# Substitutions in an antibody Fv against a pyrroline-5-carboxylate reductase family protein

The target is a pyrroline-5-carboxylate reductase family protein from Mycobacteriales, possibly a single domain of it.

Target sequence: MTRIAIIGGGKIGEALISGLLQAGHAIRDLVVAEQYQPRAEELIAEYSIRVSTIADAAEGADVIVVAVKPNDVESALTELAKVDLDGDLEQLIVS

Starting Fv, numbered sequentially along each chain: VH: EVQLVESGGGLVQPDGSLRLSCAVSGYSISDIEQLNWIRQTPGKGLEWVASVGKKGFTNYNPSVKGRITISRDGSKNTFYLQMNSLRAEDTAVYYCAKITVEGPGLYTDVWGQGTLVTVSS VL: DIQLTQSPSSLSASVGDRVTITCRASKSISYYNFGFLNWYQQKPGRAPKLLIYAASNLQSGVPSRFSGSGSGTDFTLTISSLQPEDFATYYCQQLLEAPFTFGQGTKVEIK

Predicted complex (target, then binder):
């Protein structure tokens, strides 16, 4: 099972969550990093997806997808750089 | 006023099937952010069973996955819980409950009265 | 799965007493200063009723003698002056990650 961390719960992030679930990925293998509480709550209500900080989402992830707006990419990558990614990370995708 | 009314409970034999209904009044089910099924037994207390989001995504407690399916019918303004391969441990009062999202806050604000499911041994 | 353990399992108290119920999570259910914990009251033969949401917010129509506090793994429901109508069982629930688990309940009896 592939553990996927989605950084950013905006429009692009939700489209990825929806697409992965429709493709048959298990919800328990997905986590989304979203810091805006009302948005995090919407995602939990719709998908029952786990939400967390960037650091917690990235820890132990096999795939990390950066799904924030272009002007937030540098900030997200800076937070990811603080994480001690283990040897299980297979892909980092920036959209 | 939003009301949820469960029905379809009753006595069923082990390995049998039962379909519960959650009829909603005073609110369109297309506007409900999440509908939950929650069950209660004296031994286990309250247990979340399943949920369905506004866009139709479903999620299930692992304890019931593969045996229980949540669905909805917009034309009848009703949610359903199809229960198959029933076991004694499925004996409970089953509630449907509406989740509200208000930042800040994610909470169950309207509950039905519950319907009793009894699985004979 | 996140386990929630309530303490005590039951208690008896007099009208006017201050009552404190705790809920401990097996891992943090707070992040970014948000607590994903609700408190419910249930009377015999009835469905649960929401009291507190998001750890500390009082639901509309709930008496102000009820309050919630806590963060991380440790949360508290307080009834500042117990009333006869507060005889009930109280449950906490986490809504951070599925399965959305409940505490085992705390039964409050009025002497």
């Amino acid at each position: 099972m592939t553990r996927i961390a989605i950084i950013g719960g905006g429009k692009i992030g939700e489209a990825l969550i929806s697409g992965l679930l429709q493709a048959g990925h298990a919800i328990r293998d997905l986590v989304v990093a979203e810091q805006y509480q009302p948005r995090a709550e919407e995602l939990i209500a719709e998908y029952s997806i786990r939400v967390s900080t960037i650091a917690d989402a990235a820890e132990g992830a096999d795939v990390i997808v950066v799904a924030v707006k272009p002007n937030d990419v540098e900030s997200a990558l800076t937070e990811l750089a603080k994480v001690d990614l283990d040897g299980d990370l297979e892909q980092l995708i920036v959209s | 006023e939003v009301q949820l009314v469960e029905s379809g409970g009753g006595l069923v034999q082990p390995d049998g099937s039962l379909r519960l209904s959650c009829a909603v009044s005073g609110y369109s089910i297309s506007d409900i952010e999440q509908l939950n099924w929650i069950r209660q037994t004296p031994g286990k207390g309250l247990e979340w069973v399943a949920s369905v989001g506004k866009k139709g995504f479903t999620n299930y407690n692992p304890s019931v996955k593969g045996r229980i399916t949540i669905s909805r019918d917009g034309s009848k303004n009703t949610f359903y819980l199809q229960m198959n391969s029933l076991r004694a441990e499925d004996t409970a009062v089953y509630y449907c409950a509406k989740i509200t999202v208000e930042g800040p806050g994610l909470y169950t604000d309207v509950w039905g009265q519950g319907t009793l499911v009894t699985v004979s041994s | 799965d996140i386990q929630l353990t309530q303490s005590p399992s039951s208690l008896s108290a007099s009208v006017g007493d201050r009552v404190t119920i705790t809920c401990r999570a097996s891992k943090s259910i707070s992040y970014y200063n948000f607590g994903f914990l609700n408190w419910y009251q249930q009377k015999p033969g009835r469905a649960p009723k929401l009291l507190i949401y998001a750890a500390s917010n009082l639901q509309s129509g709930v008496p102000s003698r009820f309050s919630g506090s806590g963060s991380g793994t440790d949360f508290t429901l307080t009834i500042s002056s117990l009333q006869p109508e507060d005889f009930a069982t109280y449950y906490c629930q986490q809504l951070l990650e599925a399965p959305f688990t409940f505490g085992q309940g705390t039964k409050v009896e009025i002497k």

All structures and outcomes here are computed predictions, and none has been measured experimentally.

## Round 1: heavy-chain G105Y + light-chain Y31V + Y32L

This combination is modeled to impair binding severely. In the parent, the starting design, G105 in CDR-H3 makes a backbone hydrogen bond to target E41. In CDR-L1, Y31 bonds to the target's E34 backbone and packs against V51, S52 and T53, while Y32 meets Q35 and T53. Of the replacements, only L32 even grazes the target, at D56, and the pose shifts. Losing contacts in both loops probably explains the drop, so the parent stays.

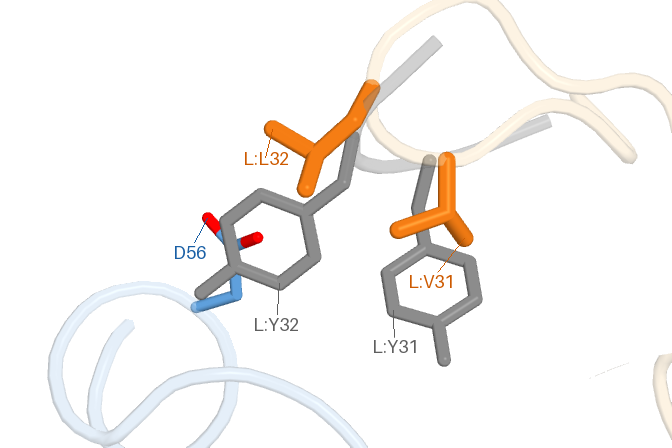
Light-chain Y31V + Y32L near target D56, with the old binder overlaid on the new pose, old side chains in gray, new ones in orange and target residues in blue. Each close-up shows one of several predicted models, with close polar atoms joined by dashes; some don't hold up in repeat predictions, and the text doesn't count them.

## Round 2: heavy-chain V101L + G105I

The predicted effect on affinity is strongly detrimental. L101 lies against target E41 and E42 just as valine does, but I105 loses glycine's backbone bond to E41. CDR-H3 may need glycine's flexibility here, although neither substitution is isolated. Both are dropped.

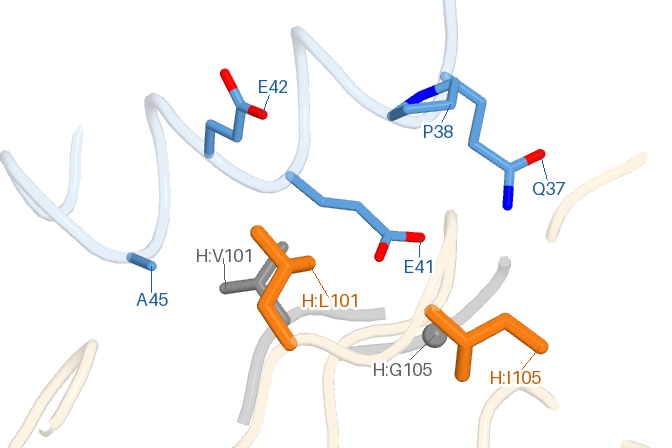
Heavy-chain V101L + G105I beside target Q37, P38, E41, E42 and A45.

## Round 3: light-chain Y32H + F34Y + F100L

Introducing these substitutions sharply decreases predicted affinity. H32 keeps target Q35 but loses T53, and Y34 preserves the contact with Q37. In CDR-L3, L100 gives up phenylalanine's packing against target I44 and S48. The smaller side chains at 32 and 100 plausibly cover too little surface, and the parent is retained.

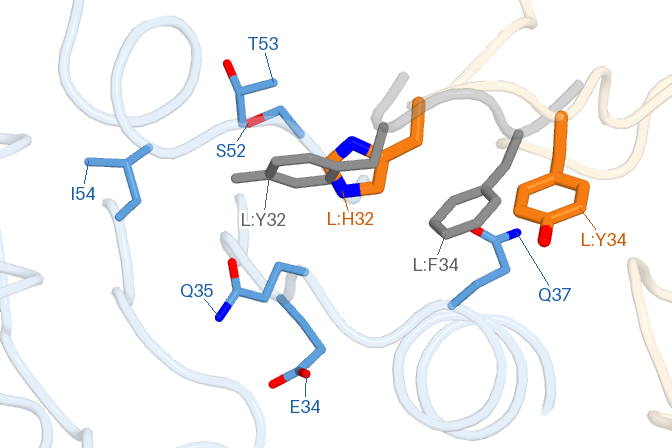
Light-chain Y32H + F34Y with target E34, Q35, Q37, S52, T53 and I54.

## Round 4: heavy-chain K55R

For K55R, the computed effect on binding is essentially null. In CDR-H2, arginine keeps lysine's salt bridge to target E14 and its packing and backbone bond with E46, and adds a hydrogen bond to Y47. Either positive side chain seems to suit this acidic patch. Lysine stays.

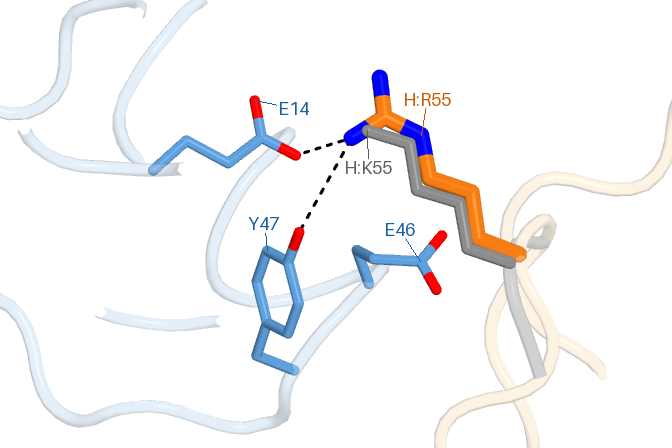
Heavy-chain K55R with target E14, E46 and Y47.

## Round 5: heavy-chain G105W + light-chain Y32W + L96F

These substitutions are expected to weaken binding greatly. W105 loses the backbone bond to target E41 and finds no lasting replacement. W32 trades target Q35 for S52 while keeping T53, and position 96 in CDR-L3 moves from V51 to R50. All are dropped. Every replacement of G105 so far loses the E41 bond, which makes it a suspect, though always alongside other changes.

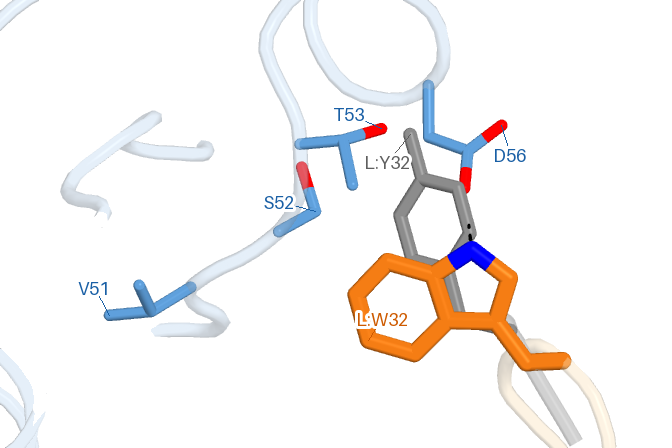
Light-chain Y32W near target V51, S52, T53 and D56, with the old binder overlaid on the new pose.

## Round 6: heavy-chain G103Y

Consider G103Y: relative to the parent, predicted affinity is neither raised nor lowered. This CDR-H3 glycine only brushes target P38 and E41, whereas tyrosine packs against Q37 and P38. There appears to be room for a ring but little reward for it, and glycine is kept.

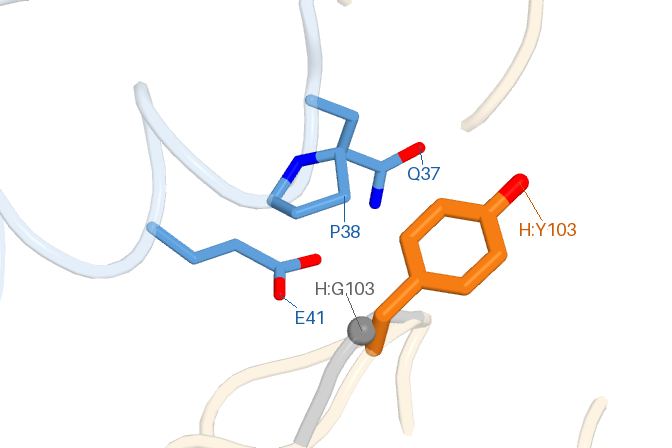
Heavy-chain G103Y beside target Q37, P38 and E41.

## Round 7: heavy-chain G53T

As modeled, G53T appears to leave binding about the same. Glycine in CDR-H2 hardly reaches target A45 and E46, while threonine packs against E46 and bonds to its backbone. However, heavy-chain K54 loses its own bond to E46, and heavy-chain S51 its bond to target S48. Gains and losses may cancel, and the parent stands.

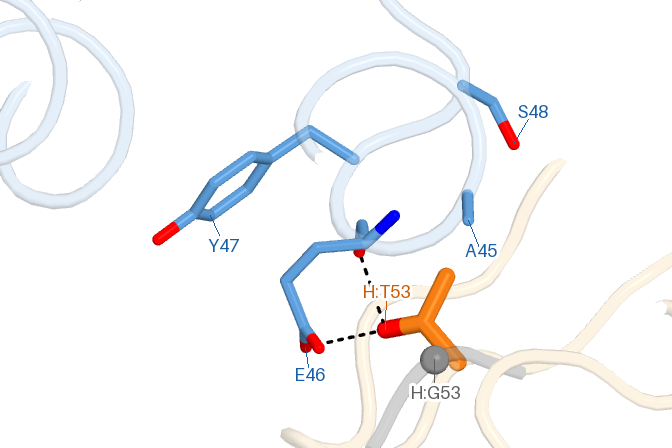
Heavy-chain G53T with target A45, E46, Y47 and S48.

## Round 8: heavy-chain Q34R + light-chain F36Y + L95T

The expected effect on affinity is detrimental. In CDR-H1, R34 keeps glutamine's bond to the target's A45 backbone and adds bonds to E46 and S48. However, Y36 loses phenylalanine's packing on target I44, and T95 loses leucine's faint contact there. The pose shifts, and heavy-chain F57 leaves target S18 and Q22. The new bonds apparently do not repay the lost packing, so the set is dropped.

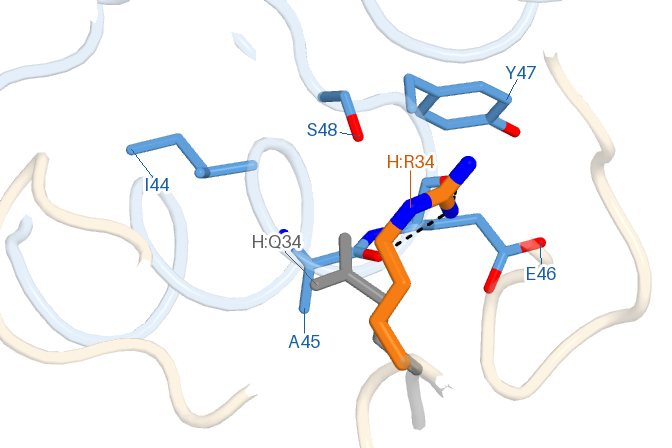
Heavy-chain Q34R with target I44, A45, E46, Y47 and S48.

## Round 9: heavy-chain G53L + light-chain L96S

Introducing this pair decreases predicted affinity drastically. No reliable pose emerges, so the new contacts cannot be read. Leucine may be too large beside target A45 and E46, where threonine fits, or serine may forfeit useful packing of L96 against target V51. The parent remains.

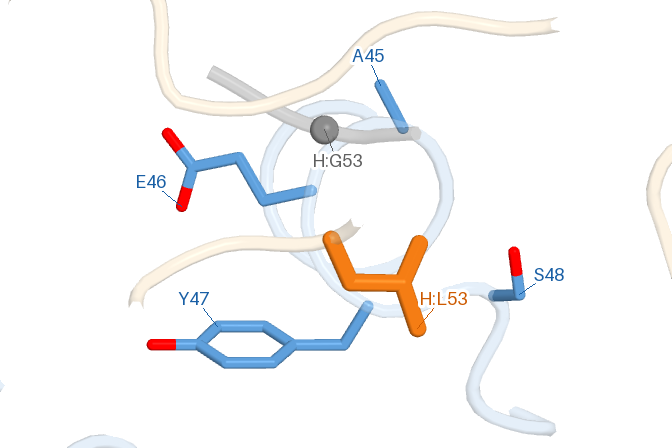
Heavy-chain G53L near target A45, E46, Y47 and S48.

## Round 10: heavy-chain N59F + light-chain A98L

The computed effect of this pair on binding is favorable. N59 in CDR-H2 touches only target S48, whereas phenylalanine also reaches I27 and Y47. In CDR-L3, leucine turns alanine's glancing contact with S48 into real packing. Burying more nonpolar surface around target I27 and Y47 is a likely benefit, though the credit cannot be divided. This design becomes the parent.

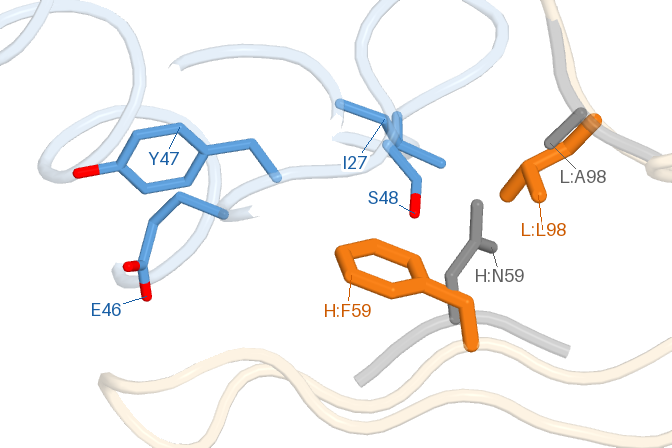
Heavy-chain N59F + light-chain A98L with target I27, E46, Y47 and S48.

## Round 11: heavy-chain E33K + light-chain L96F + E97D

These substitutions are expected to improve binding. K33 in CDR-H1 packs against target A45, which glutamate scarcely reaches, and removes a negative charge near an acidic helix. L96 is only loosely engaged in this parent, but F96 lies against target R50 and bonds to it through its own backbone. Position 97 leaves target R50 to form a salt bridge with R28.

Better charge matching and a ring against arginine could both contribute, and all three are carried forward. L96F also appears in round 5, so the loss there need not be its doing.

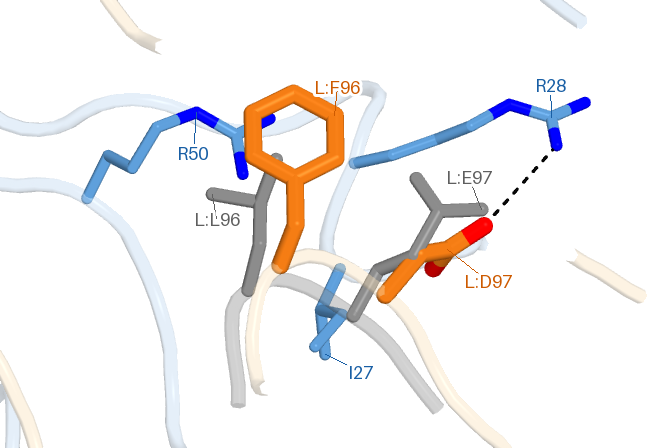
Light-chain L96F + E97D with target I27, R28 and R50, with the old binder overlaid on the new pose.

## Round 12: heavy-chain V101R

Consider V101R: predicted affinity is lowered relative to the parent. Valine now packs against target E41, I44 and A45. Arginine forms a salt bridge with E41 and touches P38 but abandons I44 and A45, and heavy-chain L106 also loses I44. An exposed charge pair seems a poor exchange for nonpolar packing on this helix, so valine stays.

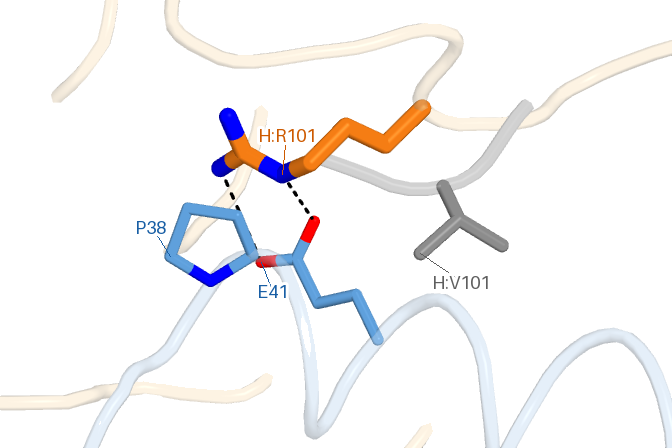
Heavy-chain V101R with target P38 and E41, with the old binder overlaid on the new pose.

## Round 13: light-chain F36Y

Modeled alone, F36Y appears to enhance binding. Both rings pack against target R50, and the only new contact is between light-chain F100 and target I27. The hydroxyl has no evident target partner, so the contacts do not fully explain the gain. Unlike in round 8, the starting phenylalanine faces R50 rather than I44, which may suit a more polar ring. Y36 joins the parent.

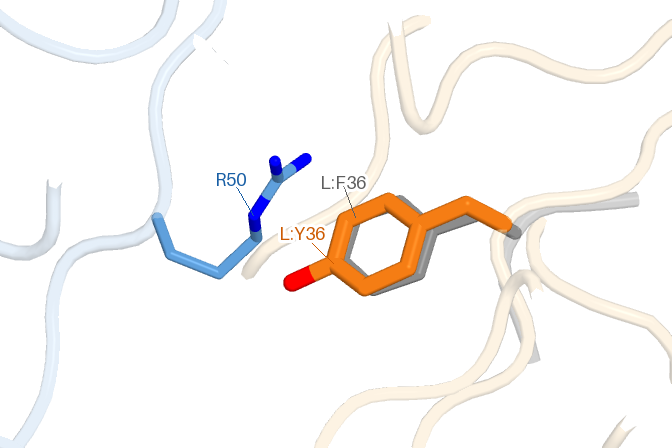
Light-chain F36Y beside target R50.

## Round 14: heavy-chain Q34R

No real effect on affinity is expected from Q34R alone. Glutamine bonds to the target's A45 backbone and to S48, while arginine bonds to the backbones of A45 and E46. This looks like an even exchange, and it hints that the loss in round 8 arises from the other substitutions or the different parent. Glutamine is retained.

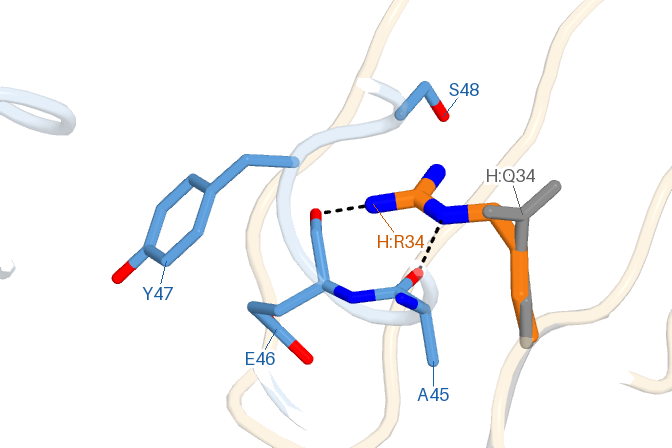
Heavy-chain Q34R with target A45, E46, Y47 and S48.

## Round 15: heavy-chain F57R + F59Y + light-chain Y32R

Introducing these substitutions decreases predicted affinity. R57 bonds to target S18 and keeps E46 and Y47, but loses phenylalanine's packing with L21 and Q22. Y59 leaves target L21, I27 and Y47 for E46 and its backbone. R32 forms salt bridges with target D56 and E59, which tyrosine already contacts. Uncovering the hydrophobic patch probably outweighs these polar gains, and the parent is kept.

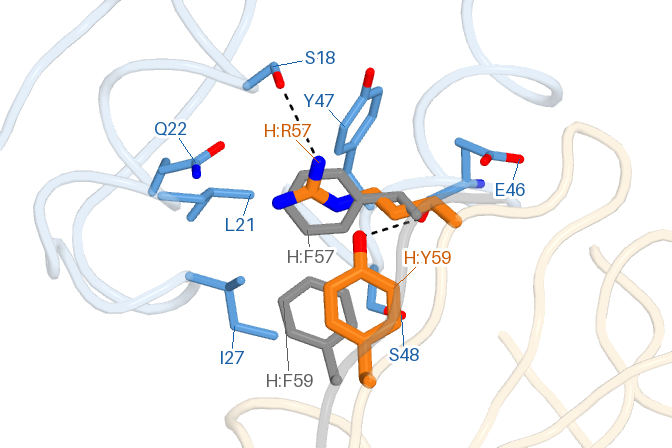
Heavy-chain F57R + F59Y with target S18, L21, Q22, I27, E46, Y47 and S48.

## Round 16: heavy-chain F57L + light-chain D97N

The computed effect of this pair on binding is unfavorable. F57 spans target S18, L21, Q22, E46 and Y47, but leucine holds only Y47. Neutral N97 moves from target R28 to R50, and the pose shifts. Either the smaller side chain or the missing charge could be responsible, and neither substitution is kept.

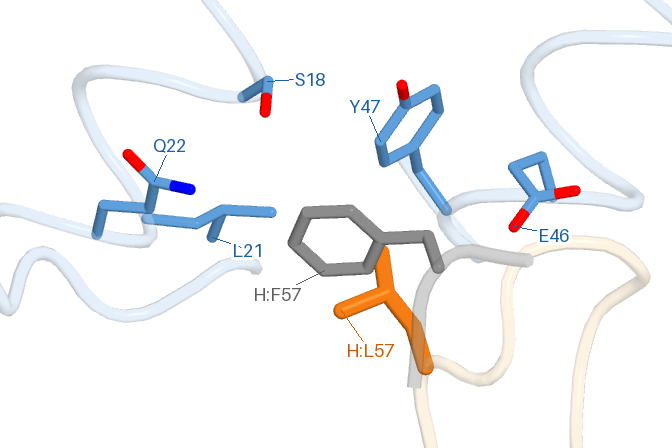
Heavy-chain F57L with target S18, L21, Q22, E46 and Y47.

## The final design and what the target wants

The best design is the one from round 13, carrying heavy-chain E33K + N59F and light-chain F36Y + L96F + E97D + A98L. It is predicted to bind far better than the starting Fv, with a confidently modeled interface.

Final sequence: VH: EVQLVESGGGLVQPDGSLRLSCAVSGYSISDIKQLNWIRQTPGKGLEWVASVGKKGFTFYNPSVKGRITISRDGSKNTFYLQMNSLRAEDTAVYYCAKITVEGPGLYTDVWGQGTLVTVSS VL: DIQLTQSPSSLSASVGDRVTITCRASKSISYYNFGYLNWYQQKPGRAPKLLIYAASNLQSGVPSRFSGSGSGTDFTLTISSLQPEDFATYYCQQLFDLPFTFGQGTKVEIK

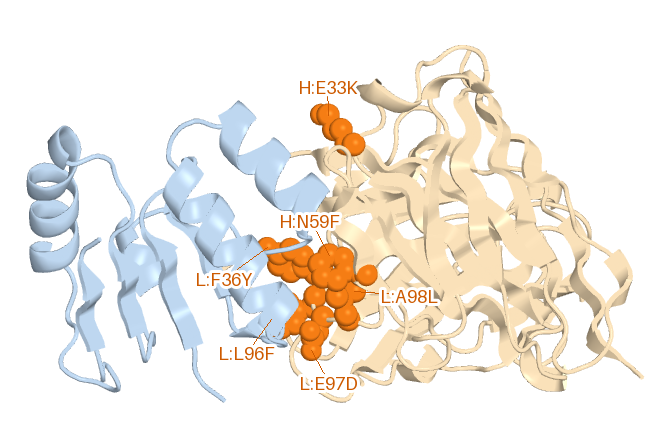
The whole final complex, with the target in pale blue, the binder in pale orange and side chains that differ from the start as orange spheres.

The predictions favor broad nonpolar coverage of target L21, I27 and Y47, supplied by phenylalanines at heavy-chain 57 and 59 and supported at I27 by light-chain L98 and F100. Around target I44 and A45, they favor the aliphatic heavy-chain V101 and L106, with K33 alongside. Target R50 is covered by the rings of light-chain Y31, Y36 and F96, while light-chain D97 sits against R28 and Y32 reaches D56 and E59.

Polar positions appear more forgiving. Lysine or arginine at heavy-chain 55 pairs with target E14, and glutamine or arginine at heavy-chain 34 bonds to the A45 backbone. The CDR-H2 backbone holds target E46.

The predictions argue against trading nonpolar packing for salt bridges, most directly at heavy-chain 101. They also discourage bulky residues at heavy-chain 105, leucine at heavy-chain 53, and replacing heavy-chain F57 or light-chain Y31, Y32 or F100, although that evidence comes only from combined substitutions. Extra hydrogen bonds alone bring no predicted gain here, so the favored designs are those that add packing while keeping the existing aromatic contacts.